Side-chain edits in a nanobody designed against a TusE/DsrC/DsvC family protein

The starting design is a 115-residue nanobody whose three CDR loops rest on a helical face of its target, a TusE/DsrC/DsvC family sulfur relay protein from a Deltaproteobacteria bacterium. All structures and binding outcomes here are predictions, with no measurements behind them. Residues are numbered sequentially along each chain, not by an antibody scheme.

Target sequence: MPTVEYEGKSFNVDEDGFIDDFNNWNEDWMIYVKSTEGIEELTDEHKKVVEVLQAYYKKNGIAPMVRILSKVTGYKLKYIYELFPSGPGKGACKMAGLPKPTGCV

Starting nanobody: EVQLVESGGGLVQTGDSLRLSCAASGSTDSFLYEAWFRQAPGKQRELVARVYFGELKEYADFAKVRFTISRDTAKQTVYLQMSSLRPEDTAVYYCAVDRDDRDYWGQGTQVTVSS

Predicted complex (target, then binder):
Amino acid sequence: MPTVEYEGKSFNVDEDGFIDDFNNWNEDWMIYVKSTEGIEELTDEHKKVVEVLQAYYKKNGIAPMVRILSKVTGYKLKYIYELFPSGPGKGACKMAGLPKPTGCV
Amino acid sequence: EVQLVESGGGLVQTGDSLRLSCAASGSTDSFLYEAWFRQAPGKQRELVARVYFGELKEYADFAKVRFTISRDTAKQTVYLQMSSLRPEDTAVYYCAVDRDDRDYWGQGTQVTVSS
């Protein structure tokens, strides 16, 4: 099982760098992903996107499609890319501790 | 198709509490959100509270402290618990849900708060 270590914290990840178990998610994981995305500061908008993703995942067991994420946050896809340079899947879902999205583009 | 029936409105006094209920019929498991809106005479309809995915709650500023939205999944019912009611809360309160990008609305229930 691959691991990632960042600032004294360790996380098990899959081959694409997603946390292996959502239940192991915490704020240290967010700080790690912030660093890999080159995000200077996590704003309320970043936290809102992460919160919506996690709430949807807890209910449905999968990540929401981009259309749903955009509708619930009120952020257009372009703005989500500004917040998360790797986009809603590799950026936002990863930071939220969701598994790598499948069937979602 | 979703049908919504609100209940629990009425005439109350300043400082009272009131619980509104919204019973949903038909297929209810996949709502994007359930919400309460209100409309006072001469004003536009405004959001009071919303819950997305049964998890993420959103409140208007005036409702953040005094009102609580909740669900009873077994009864397919959405509630709005209102406390410390004020005359400015007087309005028709509407239940709304989103399913498959369609908004469904109840007929509304009147809440009147006297001094």

In CDR2, binder F53 lies among target V52, A55, Y56, K59 and V72. Around it, binder Y52 touches target V72, binder E55 meets target A55, and binder L56 leans on target E51 and V52. From CDR1, L32 rests against target K71 and V72. CDR3 supplies salt bridges, from D98 to target K71 and from D101 to target R67 and K71. The nanobody's framework R71 sits near a like charge, target K59. Each variant is compared with the reference, the best design so far, and all edits are in the binder.

D29L/D98N/D101N is predicted to destabilize the complex severely, and no reliable pose emerges. Binder D29 has no steady target contact in the reference, whereas D98 and D101 form the salt bridges. Asparagine keeps their size but removes their charge, which is the likeliest cause, although the edits are not separated.

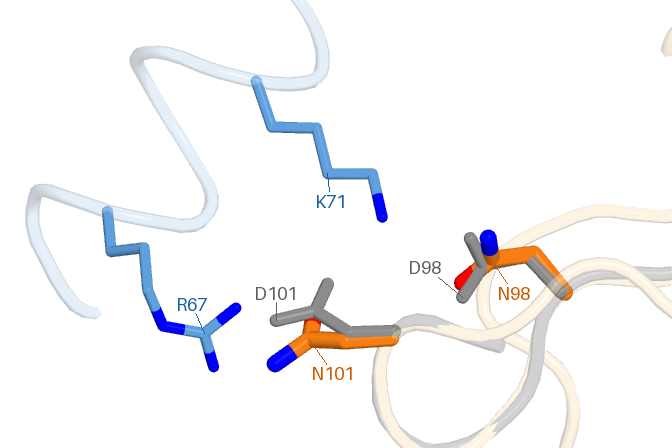
D101N and D98N overlaid on the reference pose near target R67 and K71, with old side chains gray, new ones orange and target residues blue. Throughout, dashed lines are the polar contacts of just the one model drawn; some don't hold up in repeat predictions, and the text doesn't count them.

E55I is predicted to stabilize the complex. The glutamate touches only target A55, while isoleucine also reaches target K58 and K59. Lysine carries a long hydrocarbon stem beneath its charged tip, and a branched nonpolar residue plausibly suits the surface these stems form with the alanine. This variant becomes the reference.

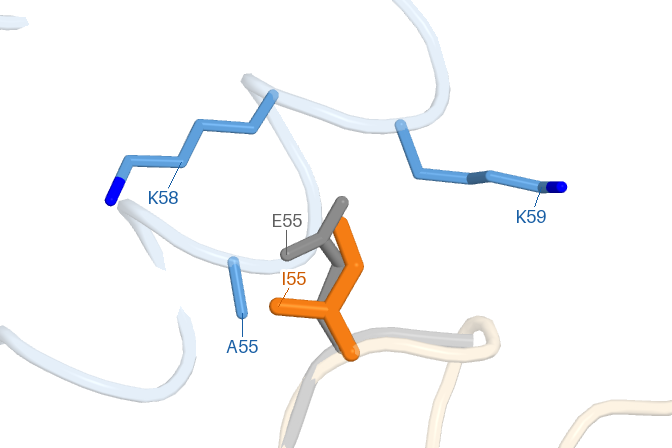
E55I with target A55, K58 and K59.

S30D/L32F/K57P is predicted to be harmful and is not kept. Binder F32 retains the leucine's contacts and adds target I68, but binder D101 loses its salt bridge to target R67. Binder positions 30 and 57 make no steady contact before or after. The cost may come from the lost bridge or from proline constraining the backbone beside the CDR2 contacts.

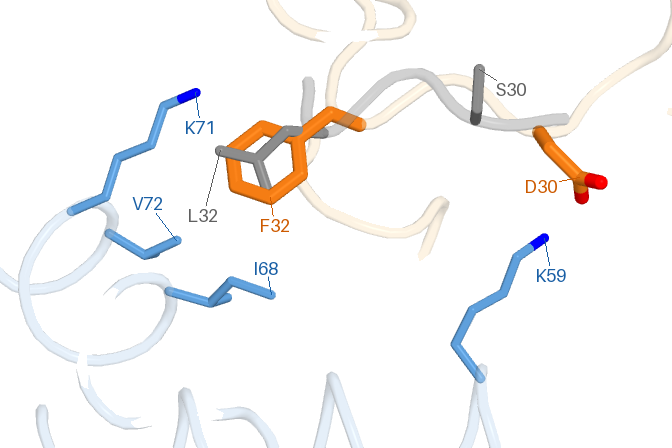
L32F and S30D with target K59, I68, K71 and V72.

L32I/Y52W/F53L/L56D is predicted to be very harmful, leaving the nanobody without a dependable placement. In the reference, binder L32, Y52 and F53 converge on target V72, and binder L56 lies against target V52 and A55. Reshaping this cluster while putting a charge beside nonpolar residues probably spoils the fit.

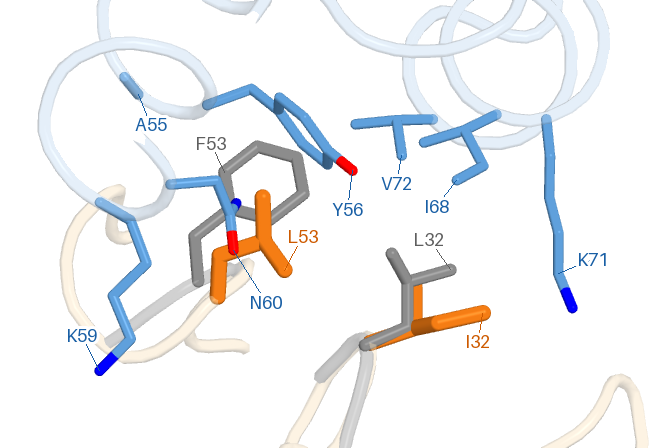
F53L and L32I overlaid on the reference pose, with target A55, Y56, K59, I68, K71 and V72.

For L32F/I55R/D100G/D103Y, the prediction is a strongly destabilized complex with no well-defined arrangement. Binder D100 and D103 have no steady contacts to lose. I55R, however, replaces the nonpolar contact beside target K58 and K59 with a positive charge. Repulsion is a reasonable suspect, and glycine may also loosen CDR3.

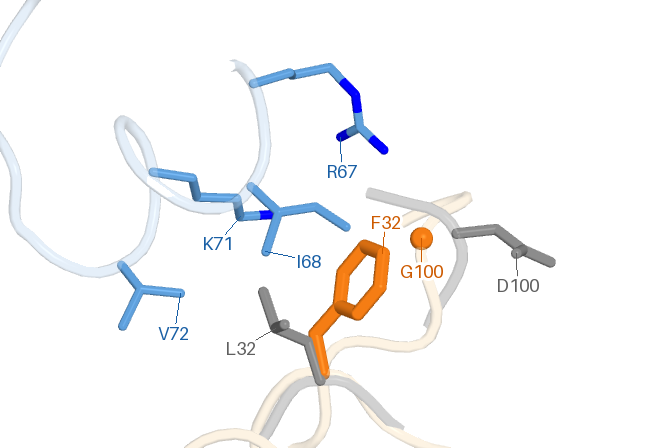
L32F and D100G overlaid on the reference pose, with target R67, I68, K71 and V72.

F53Y/L56E/D98R is predicted to destabilize the complex greatly. No trustworthy pose results, so only the old contacts offer clues. Arginine reverses the charge that pairs with target K71, glutamate brings an acid to target V52 and A55, and tyrosine adds a hydroxyl to a closely surrounded ring. Any of these could contribute.

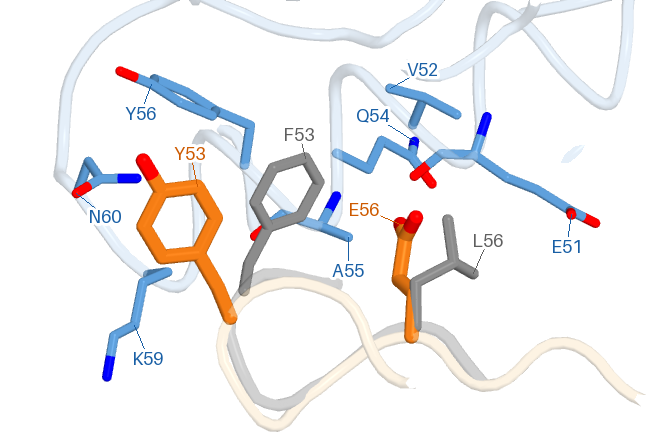
F53Y and L56E overlaid on the reference pose, with target E51, V52, A55, Y56 and K59.

S30D/L32F/D98E is predicted to be helpful. Binder F32 again adds target I68, binder E98 keeps the salt bridge to target K71, and binder D30 has no steady partner. The bridge from binder D101 to target R67 is lost here too, so that loss alone cannot explain the result for S30D/L32F/K57P. The difference could reflect glutamate's longer reach, the absence of proline, or both. All three edits join E55I in the reference.

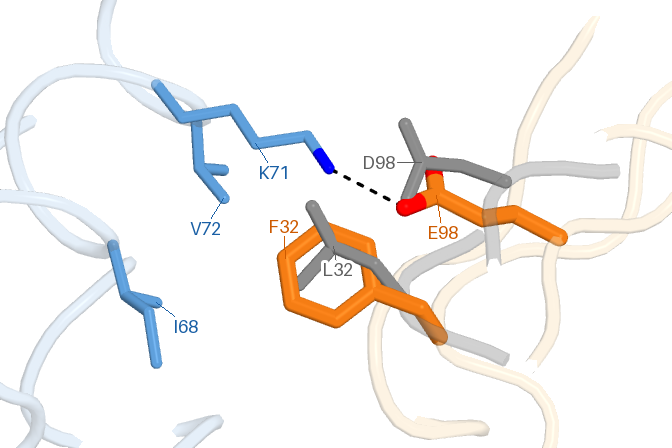
L32F and D98E with target I68, K71 and V72.

D29T/F53L/L56G/E98I is predicted to do substantial harm, and its docking is uncertain. In the reference, binder D29 makes a backbone hydrogen bond to target K59, which a side-chain change need not break. The other edits look more costly: they remove the central aromatic ring, the side chain covering target V52 and the acid paired with target K71.

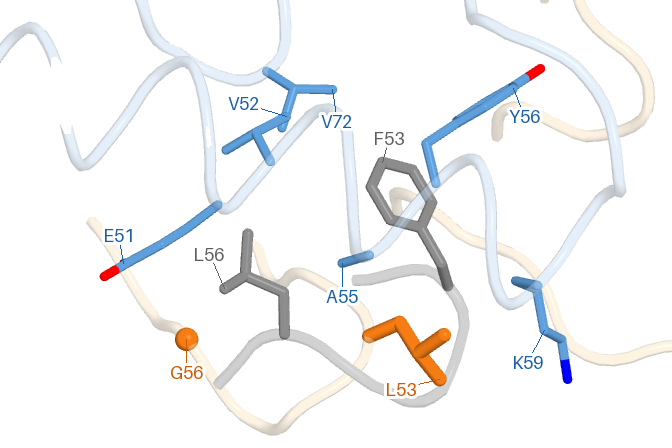
F53L and L56G with target E51, V52, A55, Y56, K59 and V72.

With D29E/F32Y/F53W/L56M, the complex is predicted to be far less stable, and no pose can be trusted. Each edit broadly preserves chemical class, but both rings grow, one against target I68, K71 and V72 and the other against target A55, Y56, K59 and V72. This suggests that shape matters as well as hydrophobicity, though no single edit can be blamed.

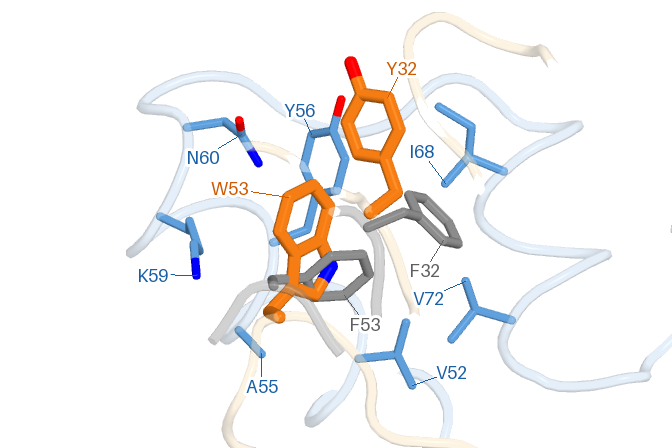
F53W and F32Y with target V52, A55, Y56, K59, I68 and V72.

R99L is predicted to be harmless but no real help. Neither side chain at this CDR3 position holds a target contact. Elsewhere, binder D30 settles against target K59 and forms a salt bridge, without an evident net benefit. The reference is unchanged.

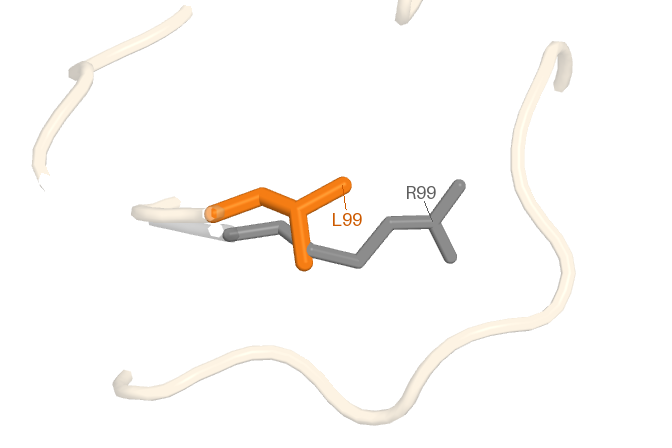
R99L, with no target residue close enough to draw.

L56F is predicted to destabilize the complex sharply. The leucine rests on target V52, and exchanging it for phenylalanine is enough to leave no credible pose. Both residues are hydrophobic, so the likely problem is that a larger, rigid ring does not fit against the target helix. A position with a modest contact can still be very sensitive.

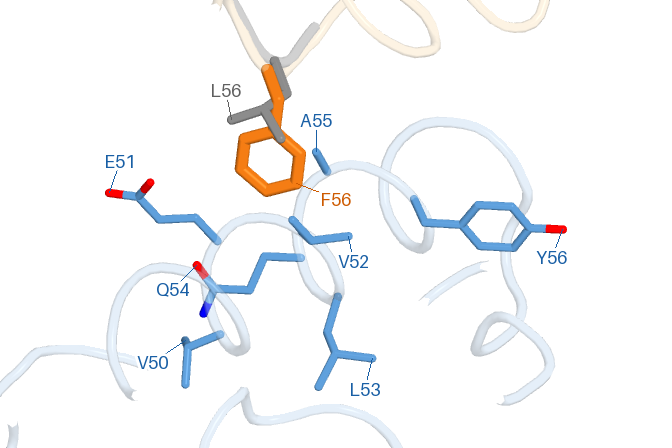
L56F overlaid on the reference pose, with target residues V50 through Y56.

Y33W is predicted to leave stability about the same and is not adopted. Although it neighbors binder F32, this position makes no lasting target contact with either ring, which is consistent with the neutral result.

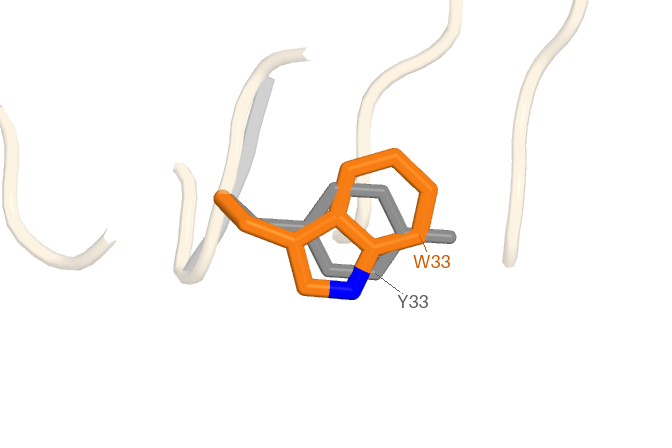
Y33W, with no target residue within drawing range.

F53L/L56Y/E98K is predicted to be highly harmful, with no settled binding geometry. Lysine puts a like charge where binder E98 pairs with target K71, and leucine removes the ring that lies by target Y56. Tyrosine at binder position 56 may also repeat the difficulty phenylalanine has beside target V52.

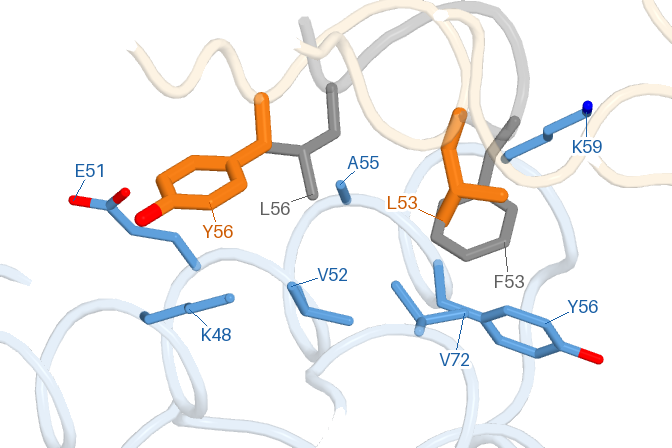
F53L and L56Y with target K48, E51, V52, A55, Y56, K59 and V72.

D29E/F53N/D101S is predicted to destabilize the complex markedly, and its placement is unreliable. Binder D101 only grazes target K71 in this reference, and binder D29 meets target K59 through a backbone hydrogen bond. Suspicion therefore falls mainly on F53N, which trades a broad nonpolar contact for a small polar amide.

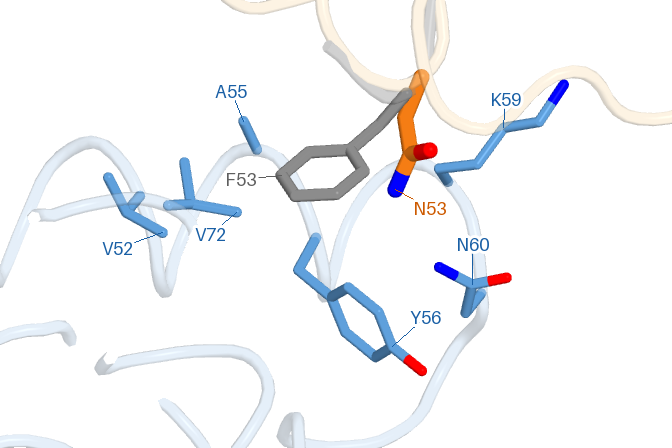
F53N overlaid on the reference pose, with target V52, A55, Y56, K59 and V72.

Y33W/R99L/D100N/D103T is predicted to stabilize the complex. None of these positions steadily touches the target before or after. Binder D30 gains packing and a salt bridge with target K59, but it does so with R99L alone too, so the contacts do not explain the improvement. Since Y33W and R99L are each neutral, the two aspartate replacements or the combination may act through loop conformation. All four edits enter the reference.

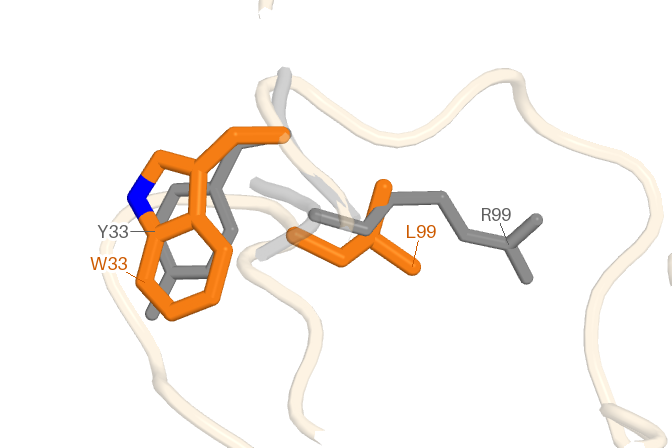
Y33W and R99L, with no target residue near enough to show.

D101E is predicted to be harmless, with no gain, and is not carried forward. In the current reference binder D101 again bridges target R67 and K71, whereas glutamate pairs only with target R67. A longer acid seems acceptable, perhaps because binder E98 also engages target K71.

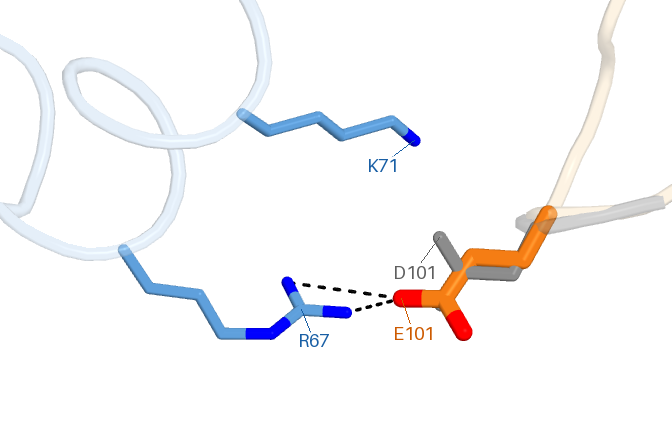
D101E with target R67 and K71.

For Y52I/F53Y/I55V, a large destabilization is predicted, and no convincing pose remains. The edits remove a ring from target V72, add a hydroxyl to the central phenylalanine and shorten the side chain against target A55, K58 and K59. Together they probably disturb the close fit of CDR2.

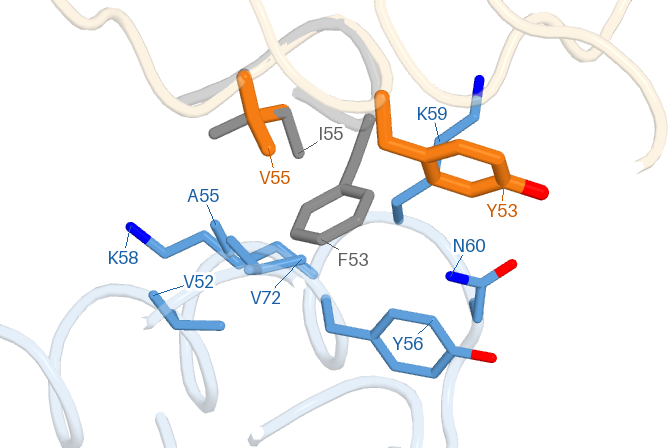
F53Y and I55V overlaid on the reference pose, with target A55, Y56, K58, K59 and V72.

I55Q/E98Q/D101Q is predicted to be severely harmful, and the nanobody cannot be placed with confidence. Glutamine can form hydrogen bonds but cannot replace the salt bridges to target R67 and K71. It also makes binder position 55 polar again. The result echoes D29L/D98N/D101N, although neither variant isolates the loss of charge.

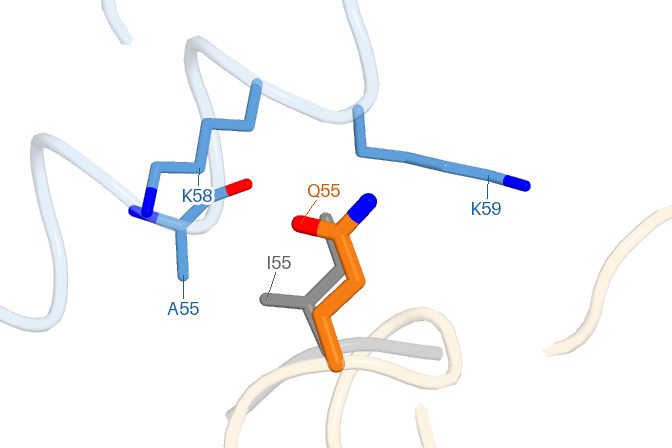
I55Q overlaid on the reference pose, with target A55, K58 and K59.

The best design overall carries S30D/L32F/Y33W/E55I/D98E/R99L/D100N/D103T. It is predicted to form a far more stable complex than the starting design, with a confidently modelled interface.

Final nanobody: EVQLVESGGGLVQTGDSLRLSCAASGSTDDFFWEAWFRQAPGKQRELVARVYFGILKEYADFAKVRFTISRDTAKQTVYLQMSSLRPEDTAVYYCAVELNDRTYWGQGTQVTVSS

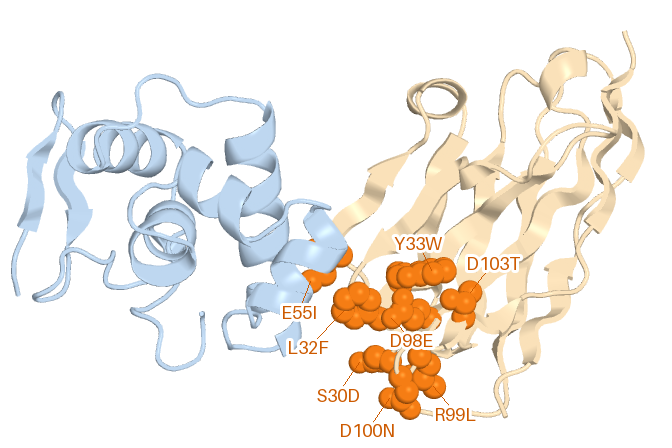
The whole final complex, with the target pale blue, the binder pale orange and side chains that differ from the start as orange spheres.

Against this target, the predictions favor a closely fitted nonpolar patch flanked by acids. The patch centers on binder F53, against target A55, Y56, K59 and V72. Binder F32 covers target I68, K71 and V72, and binder Y52 adds another ring at target V72. The clearest evidence comes from single edits: isoleucine is preferred to glutamate at binder position 55, and leucine is strongly preferred to phenylalanine at position 56. Around the patch, binder E98 pairs with target K71, either acid at binder position 101 pairs with target R67, and binder D30 pairs with target K59, though that bridge shows no benefit by itself.

The predictions argue against an aromatic ring at binder position 56. On evidence from combined edits only, they also argue against replacing binder F53, putting an acid or glycine at position 56, placing a positive or polar residue at position 55, and neutralizing or reversing the CDR3 acids that face the target. Binder positions 33, 99, 100 and 103 make no steady contact and offer more room for change.